Scientist: The target is the protein component of ribonuclease P from Actinomycetes. Its site comprises several strands and the loops and helices around them.

The target sequence is MRRSADFQQTVRRGARGGRDTLVVHLTTSTDPGPPVVGLVVSRAVGNAVTRNRVKRRLRALVTARLGDVPDGSLLVVRAQPAAARSSSGELGRDLDRALTTARRRLTGRDEHRAPA

The starting minibinder is SREERIERIRAELRELLEEAEEALRAGELFSRERPIAEDIILAHRIFALIHRLKAAEAGERARPAILDPSGIGFDAPPEETRRRFLAALREALQ

Predicted complex (target, then binder):
Amino acid sequence: MRRSADFQQTVRRGARGGRDTLVVHLTTSTDPGPPVVGLVVSRAVGNAVTRNRVKRRLRALVTARLGDVPDGSLLVVRAQPAAARSSSGELGRDLDRALTTARRRLTGRDEHRAPA
Amino acid sequence: SREERIERIRAELRELLEEAEEALRAGELFSRERPIAEDIILAHRIFALIHRLKAAEAGERARPAILDPSGIGFDAPPEETRRRFLAALREALQ
Repeated sequence: MRRSADFQQTVRRGARGGRDTLVVHLTTSTDPGPPVVGLVVSRAVGNAVTRNRVKRRLRALVTARLGDVPDGSLLVVRAQPAAARSSSGELGRDLDRALTTARRRLTGRDEHRAPA
Repeated sequence: SREERIERIRAELRELLEEAEEALRAGELFSRERPIAEDIILAHRIFALIHRLKAAEAGERARPAILDPSGIGFDAPPEETRRRFLAALREALQ
């Protein structure tokens, strides 16, 4: 049984940071180029008009924060249903906190860290 | 060199495509039996690498990018999600 390898592979696929209005996943690639960000706004968020509004807000918030996304990385931002009724300020605060958590977890998933 | 970078991106892309193909053949891709976040991340890594590869092949400088494959509808039934993912992938690889 390869439980340790399976756990490490799962962890390497994305460091998660969750908040009320959104969840982020941060991962890396072998290419050290500029960050790429993916947006996911599902039908649970609302109708097409609502989803487009949330996408537009998230795109603006992410654009302003690209300097906080590491080179060589992919950030996936997934809107939660609460995003539909949240202000841009609340979304921005959630994004900052979620990204901080994800960045910390990505470092803490280092393979050389042994459990006590 | 540019050619070495292109080959490095292609090699990683090939590895991820093989992972997605294996999961698809096993009936596991986007299924309830796997954490959906892992498959969403895998899909986005694939599209991010295709994006970088196209820029590199065109001789363009890579720039930060924001991608939106939400048309796949990752919260749809697994069979519909797979079909949309494969359609998006085919179009991206043209």

Colleague: The binder lays its second helix across those strands, pairs a short strand with their edge, and meets a target loop with its first helix. All structures and effects here come from computational prediction, not measurement.

Scientist: Would the mutation R8Q be expected to hurt how this binder sticks to the target?

Colleague: Yes, it's predicted to hurt. Arg8, in the binder's first helix, rests against target Thr30, while glutamine finds no steady contact, perhaps because it is shorter. Binder Ser70 also loses its hydrogen bond to target Lys55. The start remains the running best.

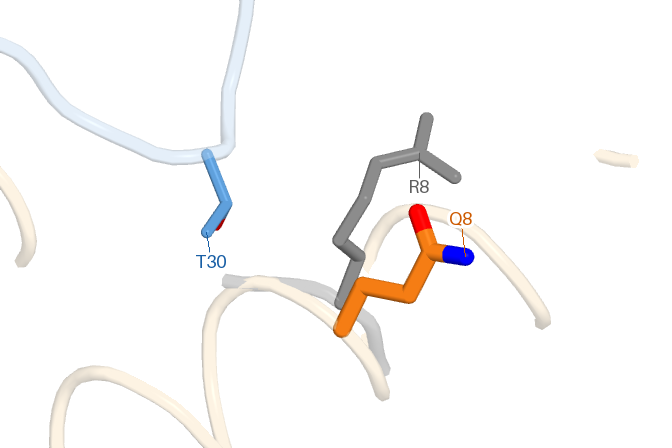
R8Q beside target Thr30, with the old side chain gray, the new one orange and target residues blue. These views use one predicted model apiece and draw its polar contacts as dashes; the discussion ignores those that don't recur across predictions.

Scientist: How would you classify the predicted effect of R5H on affinity: enhancing, neutral or detrimental?

Colleague: Detrimental, in the model. Arg5, on the same binder helix, forms a salt bridge with target Asp31. Histidine, usually uncharged, makes only a hydrogen bond there, suggesting that the charge matters. Binder Ser70 again lets go of target Lys55. Arg5 stays.

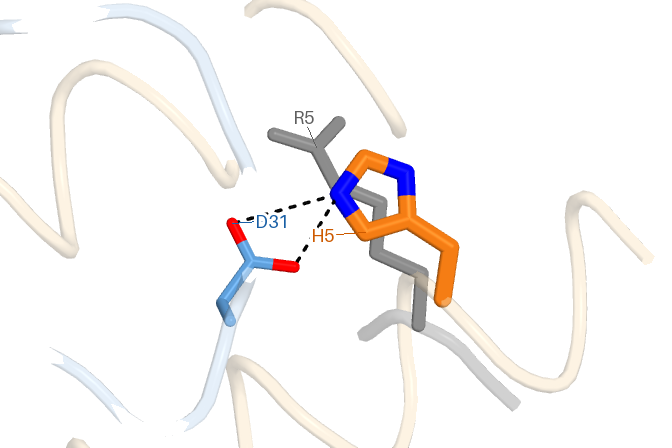
R5H beside target Asp31.

Scientist: Tell me whether E12L+R52L leaves predicted binding better or worse than the running best.

Colleague: Worse, as computed, so neither is kept. Binder Glu12, in the first helix, touches target Ser29 and hydrogen-bonds to Thr30, which leucine only grazes. Binder Arg52, in the second, forms a salt bridge with target Asp31 and hydrogen-bonds to Ser29 and the Asp31 and Pro34 backbones; its replacement just leans on Pro34. Losing polar bonds to this loop probably explains the result, though the cost can't be divided between the mutations.

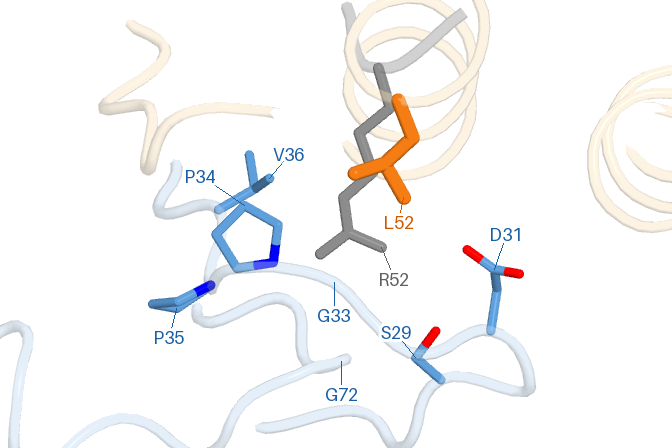
R52L among target residues including Ser29, Asp31 and Pro34.

Scientist: Would I41V+A43V weaken the modelled binding?

Colleague: No, it's predicted to help, and this becomes the running best. Both sit in the binder's second helix. Val41 touches target Arg13 and His25 just as isoleucine does, and position 43 has no steady target contact either way. Binder Arg52 gains contact with target Gly72, but the contacts don't clearly explain the gain or single out either mutation. Binder Ser70 loses its bond to target Lys55 here too, so that bond seems dispensable.

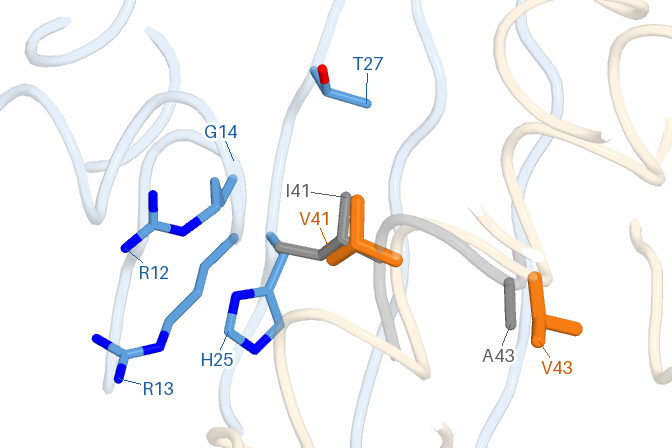
I41V+A43V, with target residues including Arg13 and His25.

Scientist: Is V41E+R52L enhancing, neutral or detrimental for computed affinity?

Colleague: Detrimental, by prediction, and both are dropped. Binder Glu41 keeps contact with target His25 but loses Arg13, despite their opposite charges. Binder Leu52 lies against target Pro34 and Val36, without arginine's salt bridge or hydrogen bonds. Both steps containing R52L fare worse, which points to Arg52, although neither isolates it.

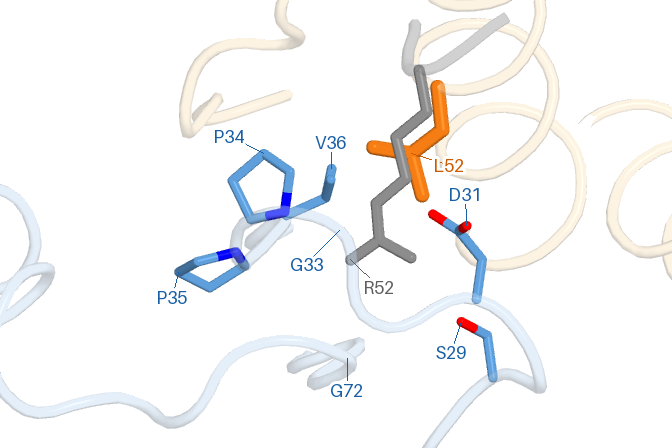
R52L near target Asp31, Pro34 and Val36.

Scientist: Does P69L leave expected binding better or worse than the running best?

Colleague: Better, in the prediction. Pro69, in the loop just after the binder's strand, has no steady target contact. Leucine settles against target Gly38 and Val40 and makes a backbone-to-backbone hydrogen bond with Leu39. Proline lacks a backbone NH, so replacing it plausibly extends the strand pairing while adding hydrophobic contact. Binder Ile40 also reaches target Val76, and binder His44 gains a hydrogen bond to the backbone of target Val36. P69L joins the running best.

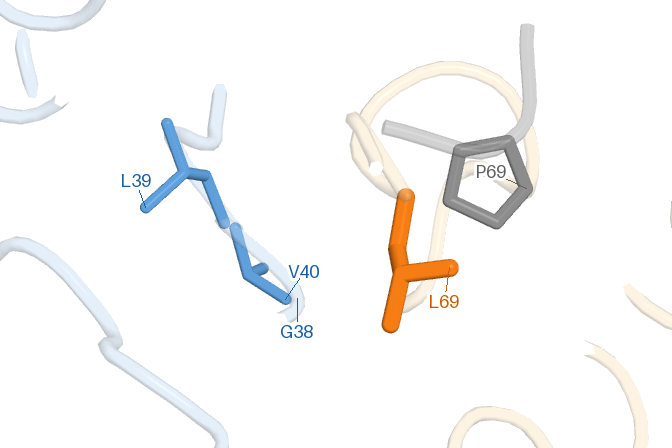
P69L beside target Gly38, Leu39 and Val40.

Scientist: Is P64A predicted to loosen the binder's hold?

Colleague: No, the model shows no real effect. Binder Pro64, just before the strand, touches target Pro34 and Leu66, while alanine touches Pro35 and Leu66. Either small nonpolar residue seems adequate, and Pro64 stays.

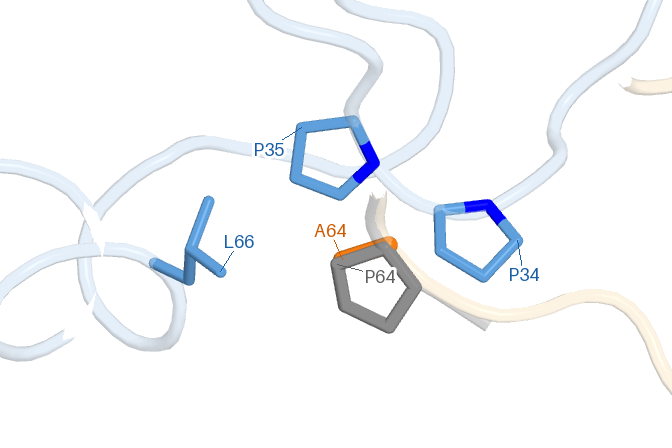
P64A with target Pro34, Pro35 and Leu66.

Scientist: Classify H44W+S70W for predicted affinity: enhancing, neutral or detrimental?

Colleague: Strongly detrimental, as modelled. His44, in the binder's second helix, nestles against target Val36 to Gly38 and Leu74 to Val76, hydrogen-bonding to the Val36 and Leu75 backbones. Tryptophan keeps those neighbours but loses the Val36 bond. At binder loop position 70, tryptophan trades serine's bond to the target Val41 backbone for contacts with Val41, Ser42, Arg43 and Arg51. The bulky rings may crowd the interface, but either could be responsible. Neither is kept.

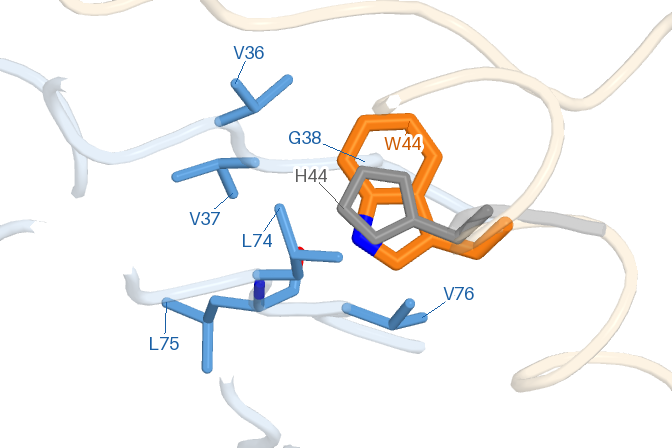
H44W against target Val36 to Gly38 and Leu74 to Val76.

Scientist: Tell me whether E38W makes modelled binding better or worse than the running best.

Colleague: Neither; predicted binding is about equal. Glu38, in the binder's second helix, touches target Arg13, whereas tryptophan has no lasting partner. That contact apparently contributes little. Glu38 stays.

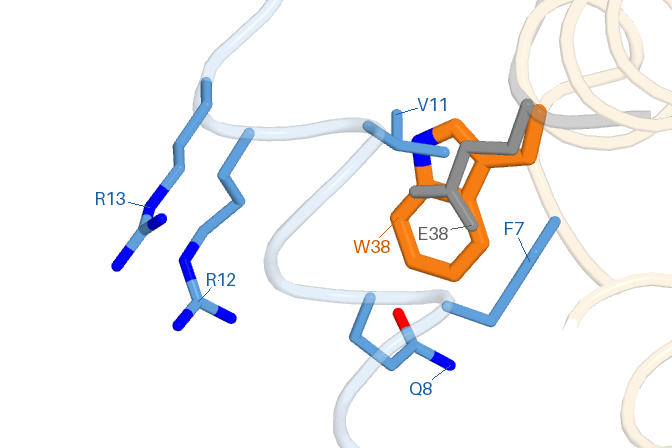
E38W near target residues including Arg12 and Arg13.

Scientist: Would S70G hurt binding in the model?

Colleague: No, little change is expected. Binder Ser70's hydrogen bond to the target Val41 backbone disappears, and glycine only brushes target Leu39. Elsewhere, binder Asp75 gains contact with target Arg43, while binder Asp68 no longer presses against target Lys55. The serine seems unnecessary, but the running best is unchanged.

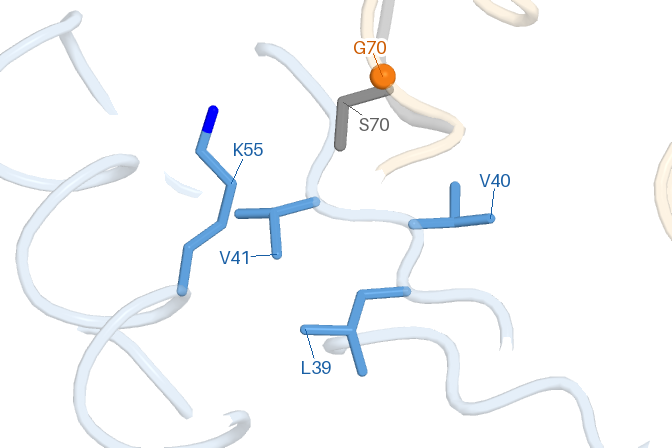
S70G with target Leu39, Val40, Val41 and Lys55.

Scientist: Where does A65N+F74S fall for computed affinity: enhancing, neutral or detrimental?

Colleague: Detrimental, by prediction, so both are discarded. In the binder's strand, Asn65 keeps alanine's backbone hydrogen bonds with target Pro35 and Val37. In the following loop, binder Phe74 covers target Val40, whereas serine hardly reaches target Ser42. Losing that hydrophobic cover is a plausible cause, though Asn65 may contribute. Binder Ile40 and Arg52 also lose contact with target Arg78 and Val36, respectively.

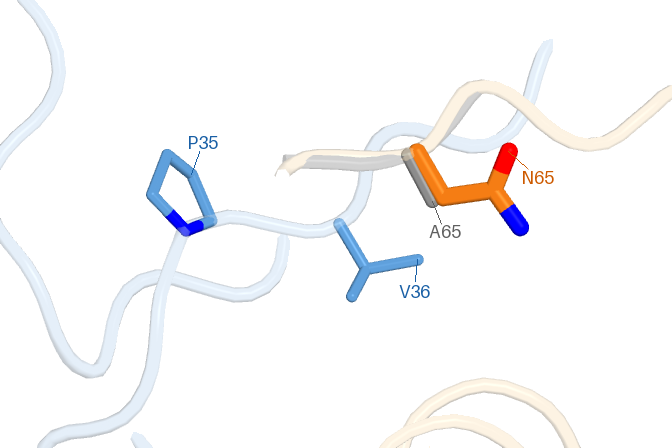
A65N beside target Pro35 and Val36.

Scientist: With D75N, is predicted binding better or worse than the running best?

Colleague: Neither; it's computed to be about equal. Asp75, in that binder loop, touches target Ser42 and hydrogen-bonds to the Arg43 backbone. The similarly shaped asparagine bonds to Ser42 instead, so the negative charge appears optional. Asp75 stays.

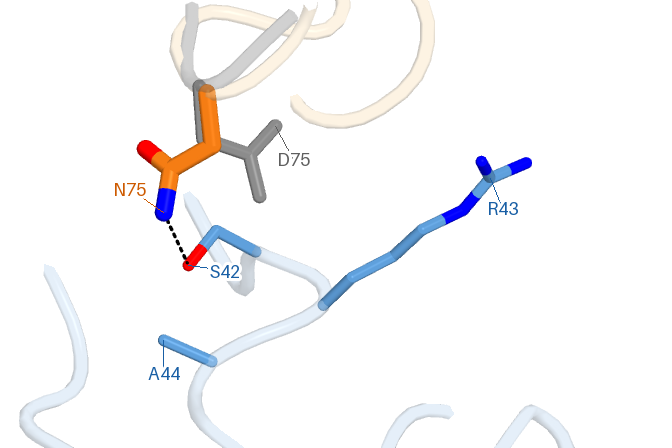
D75N with target Ser42, Arg43 and Ala44.

Scientist: Would H44F be expected to hurt the binder's grip?

Colleague: No, no real effect is predicted. Phenylalanine meets the same target residues as binder His44 but gives up the hydrogen bonds to the target Val36 and Leu75 backbones. Filling the space with a ring may therefore matter more than those bonds, and the lost Val36 bond alone is unlikely to explain the double tryptophan step. His44 is retained.

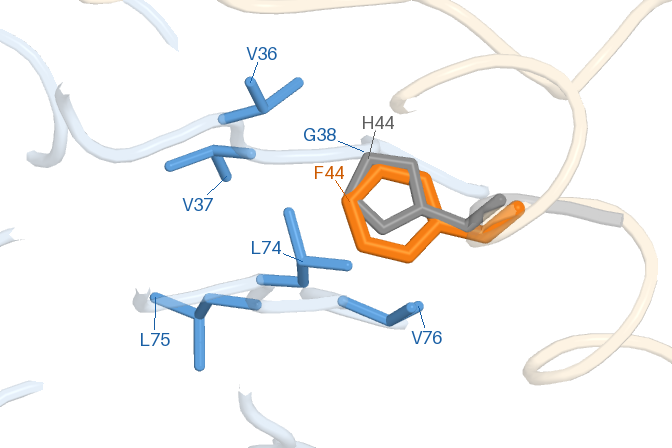
H44F against target Val36 to Gly38 and Leu74 to Val76.

Scientist: Is the modelled effect of R32E on affinity enhancing, neutral or detrimental?

Colleague: Neutral, in the prediction. Neither residue at this binder loop position has a steady contact with the target, which probably explains why reversing the charge is tolerated. It isn't carried forward.

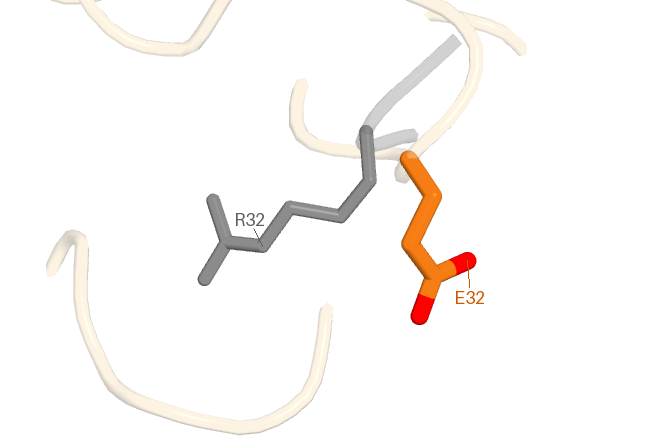
R32E, with no target residue close enough to draw.

Scientist: Tell me whether A62M leaves expected binding better or worse than the running best.

Colleague: Neither; modelled binding is much the same. Binder Ala62, in the loop leading to the strand, touches target Pro34. The longer methionine finds no additional partner, so its extra length seems to offer little. Ala62 stays.

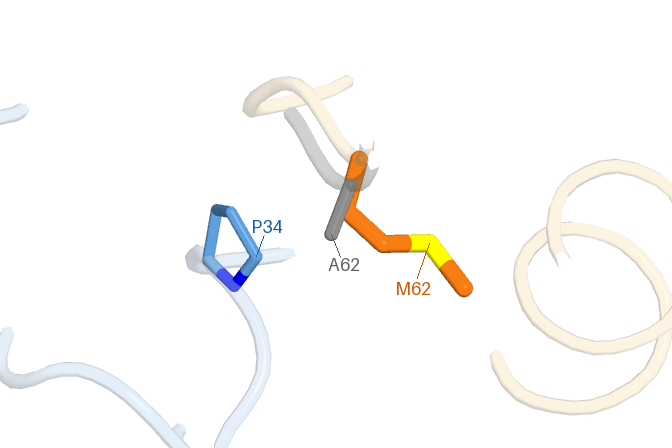
A62M beside target Pro34.

Scientist: Would E38D+I40Q hurt predicted binding?

Colleague: No, it's expected to make little difference. In the binder's second helix, the shorter Asp38 only skims target Arg13. Binder Ile40 lies against target Val76 and Arg78, while glutamine touches target Val40 and hydrogen-bonds to Arg78. Binder Ala37 and Arg45 also pick up target His25 and Thr27, respectively. Gains and losses may balance, and neither mutation is kept.

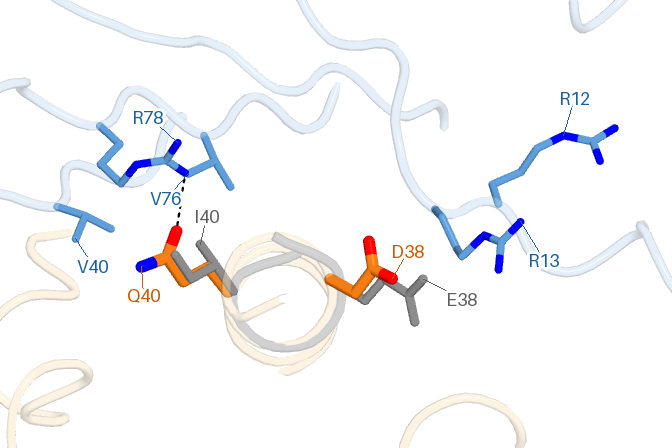
E38D+I40Q with target residues including Arg13, Val40, Val76 and Arg78.

Scientist: Which design is best overall?

Colleague: The one carrying I41V+A43V+P69L. It is predicted to bind far better than the start, and its interface is modelled with confidence.

Its sequence is SREERIERIRAELRELLEEAEEALRAGELFSRERPIAEDIVLVHRIFALIHRLKAAEAGERARPAILDLSGIGFDAPPEETRRRFLAALREALQ

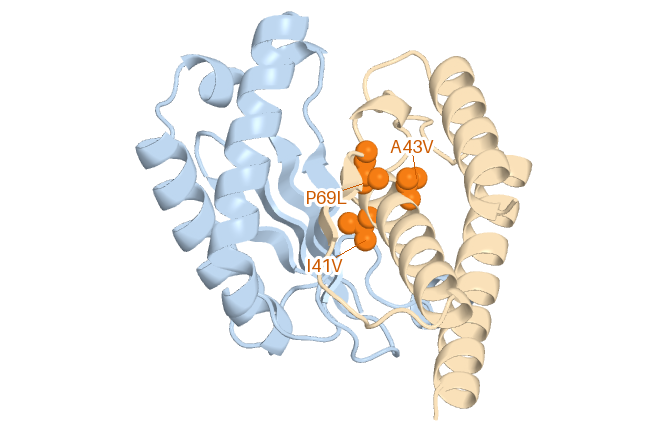
The whole final complex, with the target pale blue, the binder pale orange and side chains that differ from the start as orange spheres.

Scientist: So what does this target want from a binder?

Colleague: The predictions favor backbone pairing from binder positions 65, 67 and 69 to target Pro35, Val37 and Leu39, with leucine rather than proline at 69. They favor hydrophobic cover for target Val40, from binder Leu69 and probably Phe74. At the target's Ser29 to Asp31 loop, they prefer long, charged side chains: binder Arg5 and Arg8 and, judging from paired mutations, Glu12 and Arg52.

On the binder's second helix, they favor a moderate ring at 44, either histidine or phenylalanine, and valines at 41 and 43 as a pair. Binder positions 32, 38, 62, 64 and 75 tolerate the replacements tried. The predictions argue against trading the target loop's polar partners for leucines, putting tryptophans at both 44 and 70, or combining Asn65 with Ser74 in the binder.